Scientist: An arginine on one of the target's strands meets several binder residues at once. The target is a WYL domain-containing protein from Betaproteobacteria, possibly just one domain of it, and the binder is a nanobody, numbered sequentially along its chain.

Target sequence: MEMEEKICKAIHEKKLLGFYYQGHYRIVEPHIYGISVDDRQLLGYQVAGKSANDKILSWRRFKLSEIHYLKVRSRKFAGARQSGEPKAWERYIAIVE

Starting nanobody: QVQLQESGGGLVQAGDSLRLSCAASGRTLGIDAMGWFRQAPGKEREFVAASGFTTDYADSVKGRFTISRNNAKNTVYLQMNSLKPEDTAVYYCVAASLRYRGGRWKIEKVDYWGQGTQVTVSS

Predicted starting complex, target first:
């Protein structure tokens, strides 16, 4: 609940998020929060930190239950990135503009 | 795919209290909020209270009604104090989807309605 509200506010305010996911610290532009693949997920563009496959600048899906120590950073991002429309989500809770 | 089971309605006198309960079962992943609507005879259904990412009340019940939620049991409760004859209605439990837009939470859709429980407040 607190985490979901932080995510949705960050999407609205276009603020970066920092959190640990699967053992790696990530700095992410949050773009979509909702329900996909029977789970609550965040679609974000990772702009810093590490991942298991060593790619940094990339789109990533994050399961809400695996996000830890989430903090809203003061730094903003420009908004929605131009990409093809993503596959339909079961439900959209928040979408960056 | 979600069933809502209300309980706790009844006949009381003005000034009395009642506590309504509603349990959700089935596929509850998509429920963002649970709450209560009511419908008096000859009137439209009206919002009473909801508990989701925030808690909201209709102006007519603020200070008298309290909503609470047990997420582990997918159960919402409505404590109704200082009841008035105007509170007489069928009270419906609801489960709803929310959307975050324009800097606030909004009900996107009321996805499920309970069968309703009668509350009657006599003078």

Colleague: That arginine is R91. The site also includes the target's I93, a patch around D38 and R40, and a helix carrying E4, E5, C8, K9 and H12. Every structure and verdict here comes from computation, not from measured affinity. We compare each variant with the incumbent, the best design so far.

Scientist: In which direction does L29→G, in the binder's CDR1, push binding?

Colleague: Sharply downward, by prediction. L29 rests against the target's D38, and its backbone hydrogen-bonds to R40. With glycine, no reliable pose emerges. Removing the side chain probably costs packing and loosens the loop.

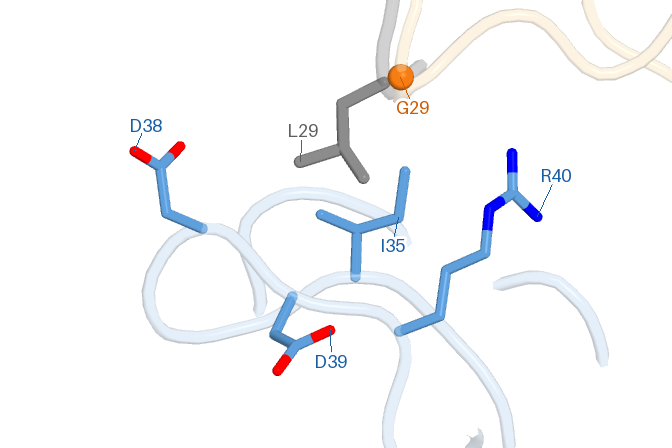
L29→G laid onto the earlier design's pose near the target's I35, D38, D39 and R40, with the old side chain gray, the new residue orange and the target blue. Here and below, any dashes link polar atoms that lie close in one sampled model; only those that persist from model to model count as bonds in the text.

Scientist: Tell me plainly whether D32→W, also in CDR1, helps or harms.

Colleague: It harms predicted binding. D32 forms salt bridges with the target's R40 and R91, whereas tryptophan only grazes R91. The backbone hydrogen bonds from the binder's L29 and G30 disappear, as does its F53 contact with target E4. The bulky ring may displace the loop.

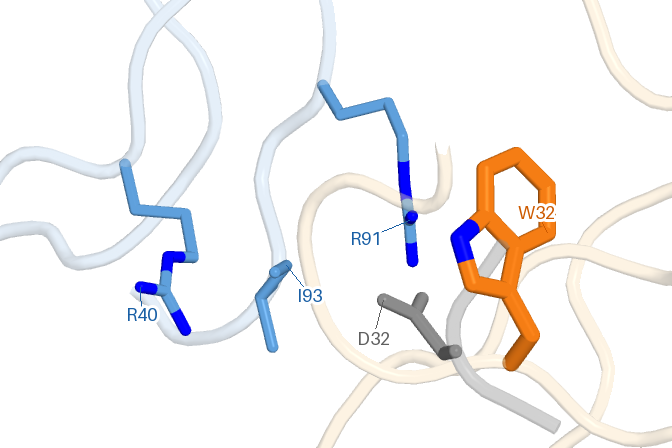
D32→W beside the target's R40, R91 and I93.

Scientist: Is R27→K + F53→N, in CDR1 and CDR2, an upgrade over the incumbent?

Colleague: No, it's a predicted downgrade. R27 pairs with the target's acidic D38 and E90, and F53 lies against E4. Neither replacement keeps a stable contact, although lysine retains the charge. Since the changes come together, we can't apportion the loss.

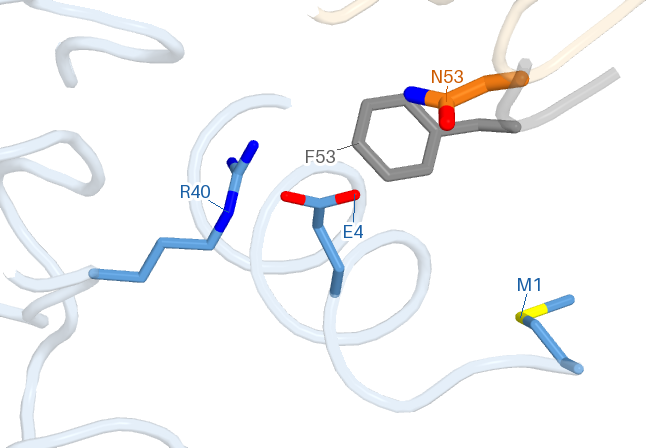
F53→N with the target's M1, E4 and R40.

Scientist: Say we put Y100→H into CDR3. Gain, loss, or no real change?

Colleague: A predicted loss. Y100 covers the target's C8, K9 and H12 and makes a backbone-to-backbone hydrogen bond with I93. Histidine keeps all but the K9 contact. The binder's L98 and G103 gain backbone bonds, but S97 loses its bond to target R91 and R99 leaves I93. A smaller, more polar ring seems to cover the helix less well.

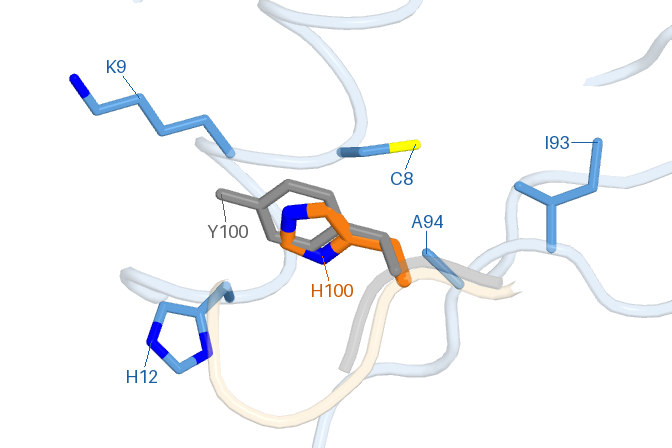
Y100→H among the target's C8, K9, H12, I93 and A94.

Scientist: Which way does G103→L, also in CDR3, move binding?

Colleague: Far downward in the model. G103 just brushes the target's H12, and the leucine variant has no trustworthy pose. There may be no room for a side chain, or the loop may need a backbone shape that glycine allows.

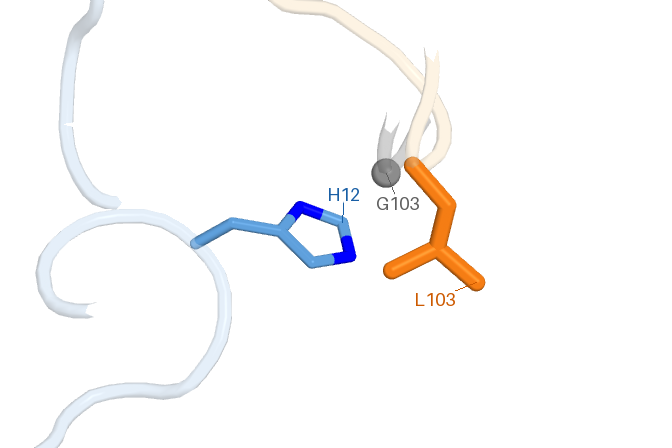
G103→L near the target's H12.

Scientist: Does Y100→F help or harm?

Colleague: Neither, really, by prediction. Phenylalanine keeps tyrosine's contacts with the target's C8, K9 and H12, and the backbone bond to I93. That suggests the six-membered ring matters and the hydroxyl is dispensable. The incumbent keeps Y100.

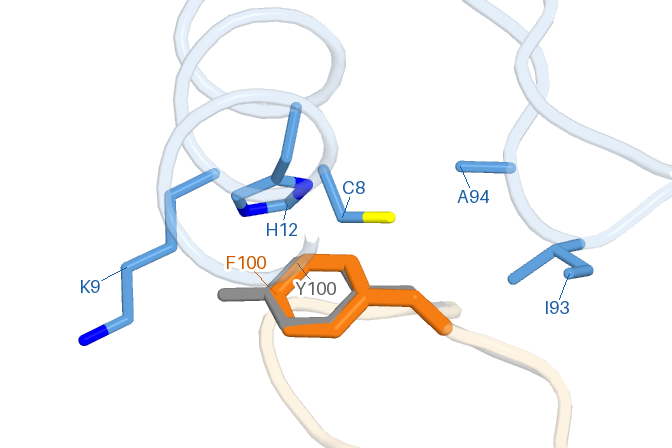
Y100→F among the target's C8, K9, H12, I93 and A94.

Scientist: Is L29→S an upgrade?

Colleague: No, the model makes it a downgrade. Serine holds neither of leucine's contacts, with target D38 or R40. The binder's R27 also lets go of D38, and an L98 backbone bond to target R91 replaces the bond from S97. A small polar residue apparently can't keep CDR1 seated.

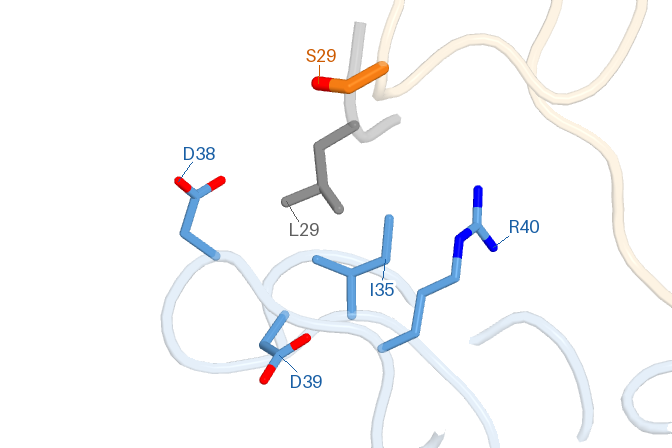
L29→S near the target's I35, D38, D39 and R40.

Scientist: Suppose we make R27→L + G103→Y. Gain, loss, or no real change?

Colleague: A large predicted loss, with no dependable pose. Leucine can't form R27's salt bridges to target D38 and E90, and tyrosine adds bulk near H12. Leucine at 103 is very damaging alone, so that position is suspect, but neither change is isolated here.

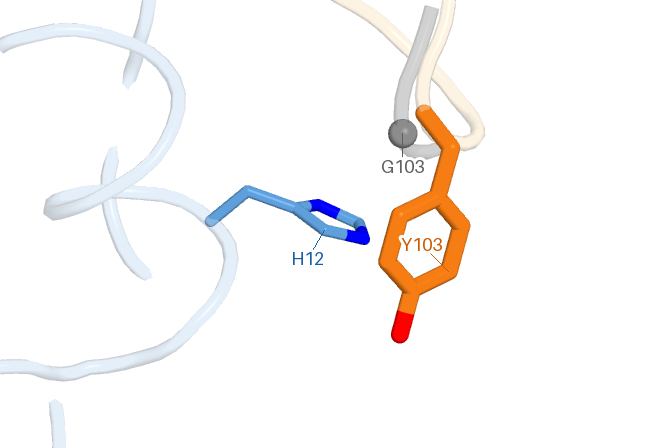
G103→Y near the target's H12.

Scientist: Where does L29→K take binding?

Colleague: Downward, as computed. Lysine trades leucine's packing and backbone bond for a salt bridge with the target's D38. Meanwhile the binder's R27 loses its own bridge to D38, and S97 leaves target R91, though L98 gains a backbone bond there. Lysine may simply compete with R27 for the same carboxylate.

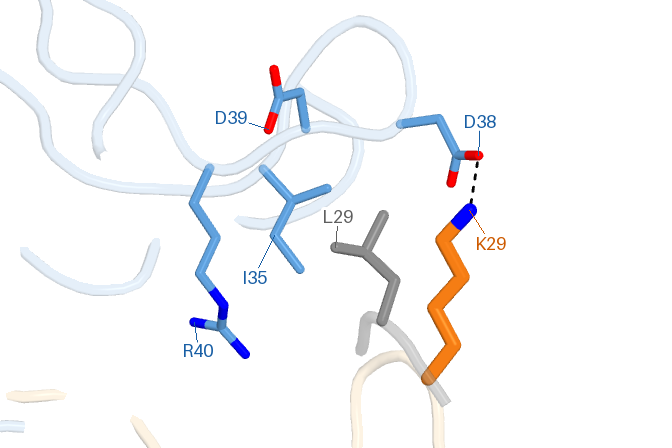
L29→K near the target's I35, D38, D39 and R40.

Scientist: Plainly, does G52→I in CDR2 help or harm?

Colleague: Neither, in the prediction. Glycine skims the target's M1, and isoleucine finds no lasting partner, though the binder's G103 gains a backbone bond to target H12. Position 52 seems peripheral, and the incumbent stands.

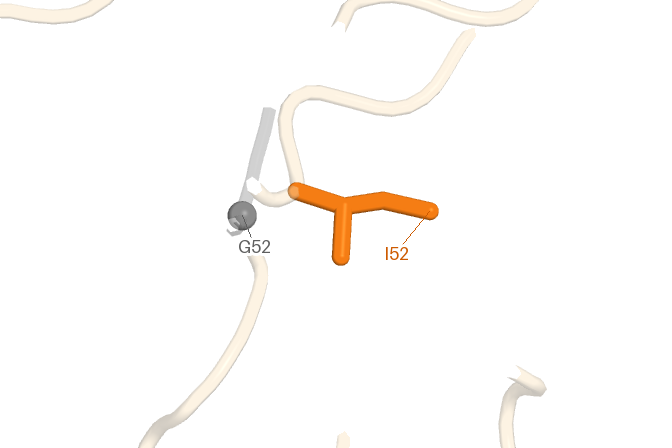
Close-up of G52→I, with no target residue near enough to be drawn.

Scientist: Does D32→N improve on the incumbent?

Colleague: No, it's a predicted sideways move, so D32 stays. Asparagine gives up the salt bridges to target R40 and R91 and makes no persistent contact. The binder's L29 loses its bond to R40 but reaches target I35. The charge therefore looks dispensable here, and tryptophan's problem is more likely its bulk.

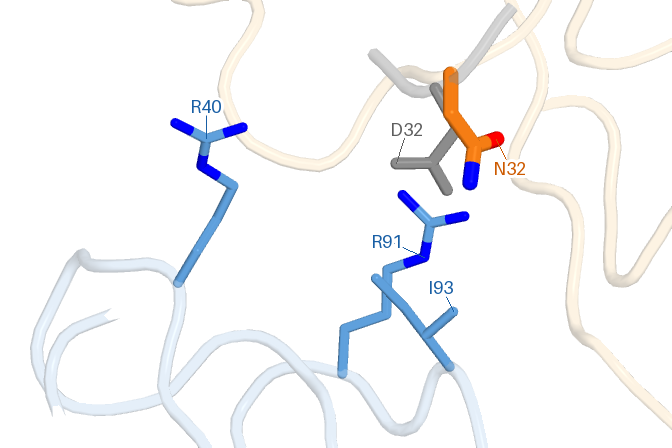
D32→N beside the target's R40, R91 and I93.

Scientist: Say we introduce W105→I in CDR3. Gain, loss, or no real change?

Colleague: A predicted gain, and it becomes the incumbent. Tryptophan lies on the target's C8 and I93, while isoleucine sits against E5. The binder's F53 now reaches C8 and I93, and its L29 adds contact with target D39. Removing the large ring may let F53 settle onto that nonpolar surface.

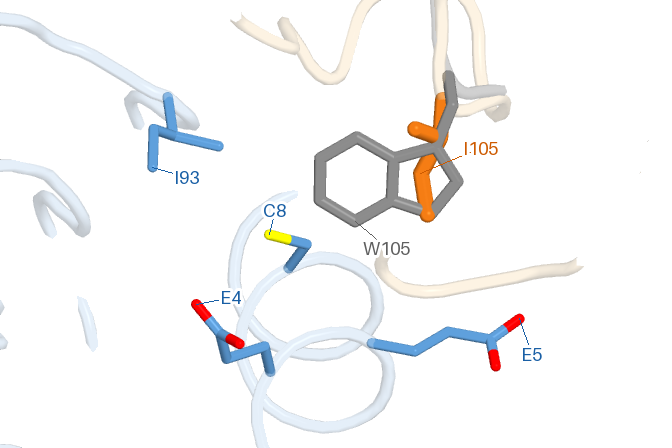
W105→I with the target's E4, E5, C8 and I93.

Scientist: In which direction does L29→F + I105→F push binding?

Colleague: Upward, by prediction, and both changes carry forward. F29 keeps leucine's contacts with target D38 and D39 and the backbone bond to R40, and adds packing against I35 and R40. F105 spans target E5 and C8. The binder's F53 gives up C8, and R27 loses its bridge to target E90. Broader coverage by the rings is a plausible reason, but neither change can take the credit alone.

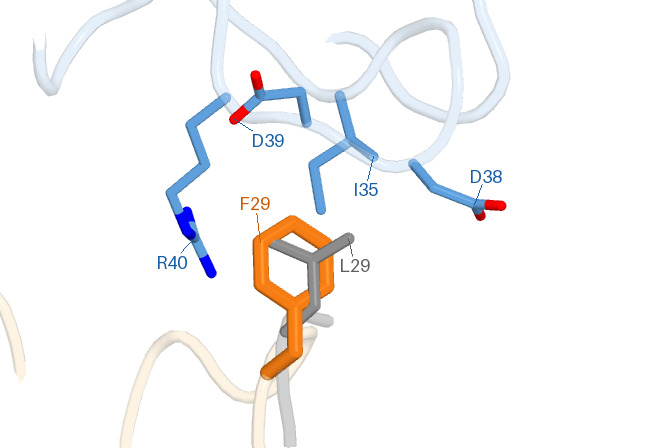
L29→F near the target's I35, D38, D39 and R40.

Scientist: Does G30→L, in CDR1, help or harm?

Colleague: It helps predicted binding and joins the incumbent. Leucine makes the same backbone bond to target R91 as glycine. The binder's D32 now also nestles against R91, while F29 loses its packing on target I35, D39 and R40. These contacts don't clearly explain the gain, though replacing glycine may stiffen the loop.

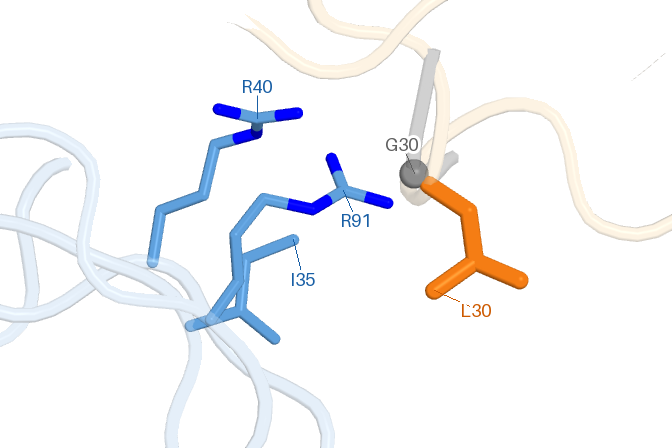
G30→L near the target's I35, R40 and R91.

Scientist: Is D32→T an upgrade?

Colleague: No, it's a steep predicted downgrade. Threonine abandons aspartate's contacts with target R40 and R91 and touches I93 instead. The binder's T54 loses contact with target E5, although R27 regains E90 and F29 regains I35. Asparagine is tolerated in the starting design, so lost charge may not be the whole story. Threonine's branching close to the backbone may fit badly, or the altered loop may depend more on aspartate.

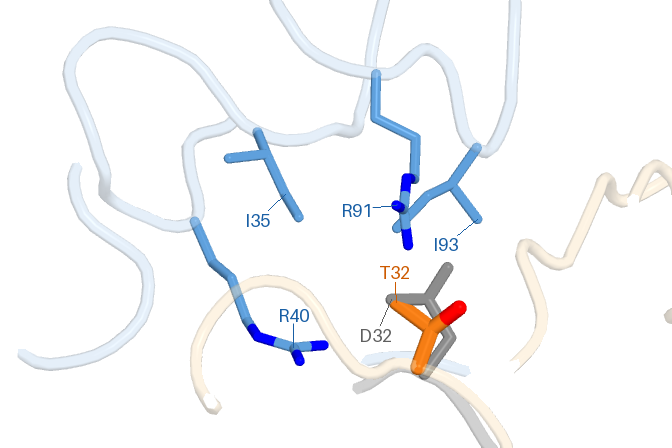
D32→T with the target's I35, R40, R91 and I93.

Scientist: Say we put G103→L into this incumbent. Gain, loss, or no real change?

Colleague: A heavy predicted loss. The G103 backbone now hydrogen-bonds to the target's H12, and leucine again leaves no credible pose. The same result in both backgrounds suggests a local need for glycine's small size or flexibility.

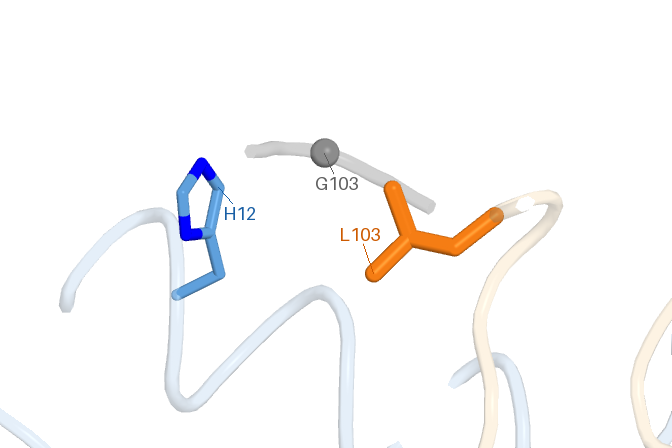
G103→L laid onto the earlier design's pose near the target's H12.

Scientist: Which design comes out best overall?

Colleague: The one carrying L29→F + G30→L + W105→F relative to the start. Its predicted binding is far better, and its interface is modelled with confidence.

Final nanobody: QVQLQESGGGLVQAGDSLRLSCAASGRTFLIDAMGWFRQAPGKEREFVAASGFTTDYADSVKGRFTISRNNAKNTVYLQMNSLKPEDTAVYYCVAASLRYRGGRFKIEKVDYWGQGTQVTVSS

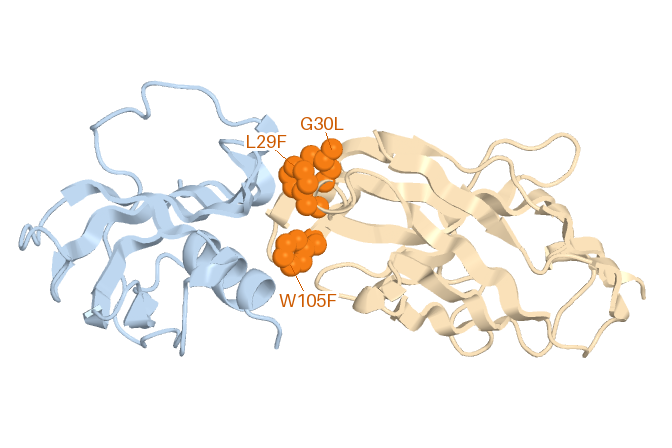
The whole final complex, with the target pale blue, the binder pale orange and the side chains that differ from the start as orange spheres.

Scientist: So what does this target want from a binder?

Colleague: The predictions favor a CDR1 seated against the target's D38, R40 and R91. On the binder, that means a large nonpolar residue at 29, leucine over glycine at 30, and backbone hydrogen bonds from 29 through 31. Aspartate suits 32, with asparagine tolerated in the starting design. R27 pairs with target D38, and the binder's S97 and D111 help hold R91, though their individual contributions are unknown.

Along the target's helix and I93, the predictions favor tyrosine or phenylalanine at binder position 100, with its backbone bonded to I93. They also favor glycine at 103 and a nonpolar residue smaller than tryptophan at 105, with the binder's F53 and R99 lying against I93. The changes to avoid are glycine, serine or lysine at 29, tryptophan or threonine at 32, histidine at 100, bulk at 103, and the pairing R27→K + F53→N.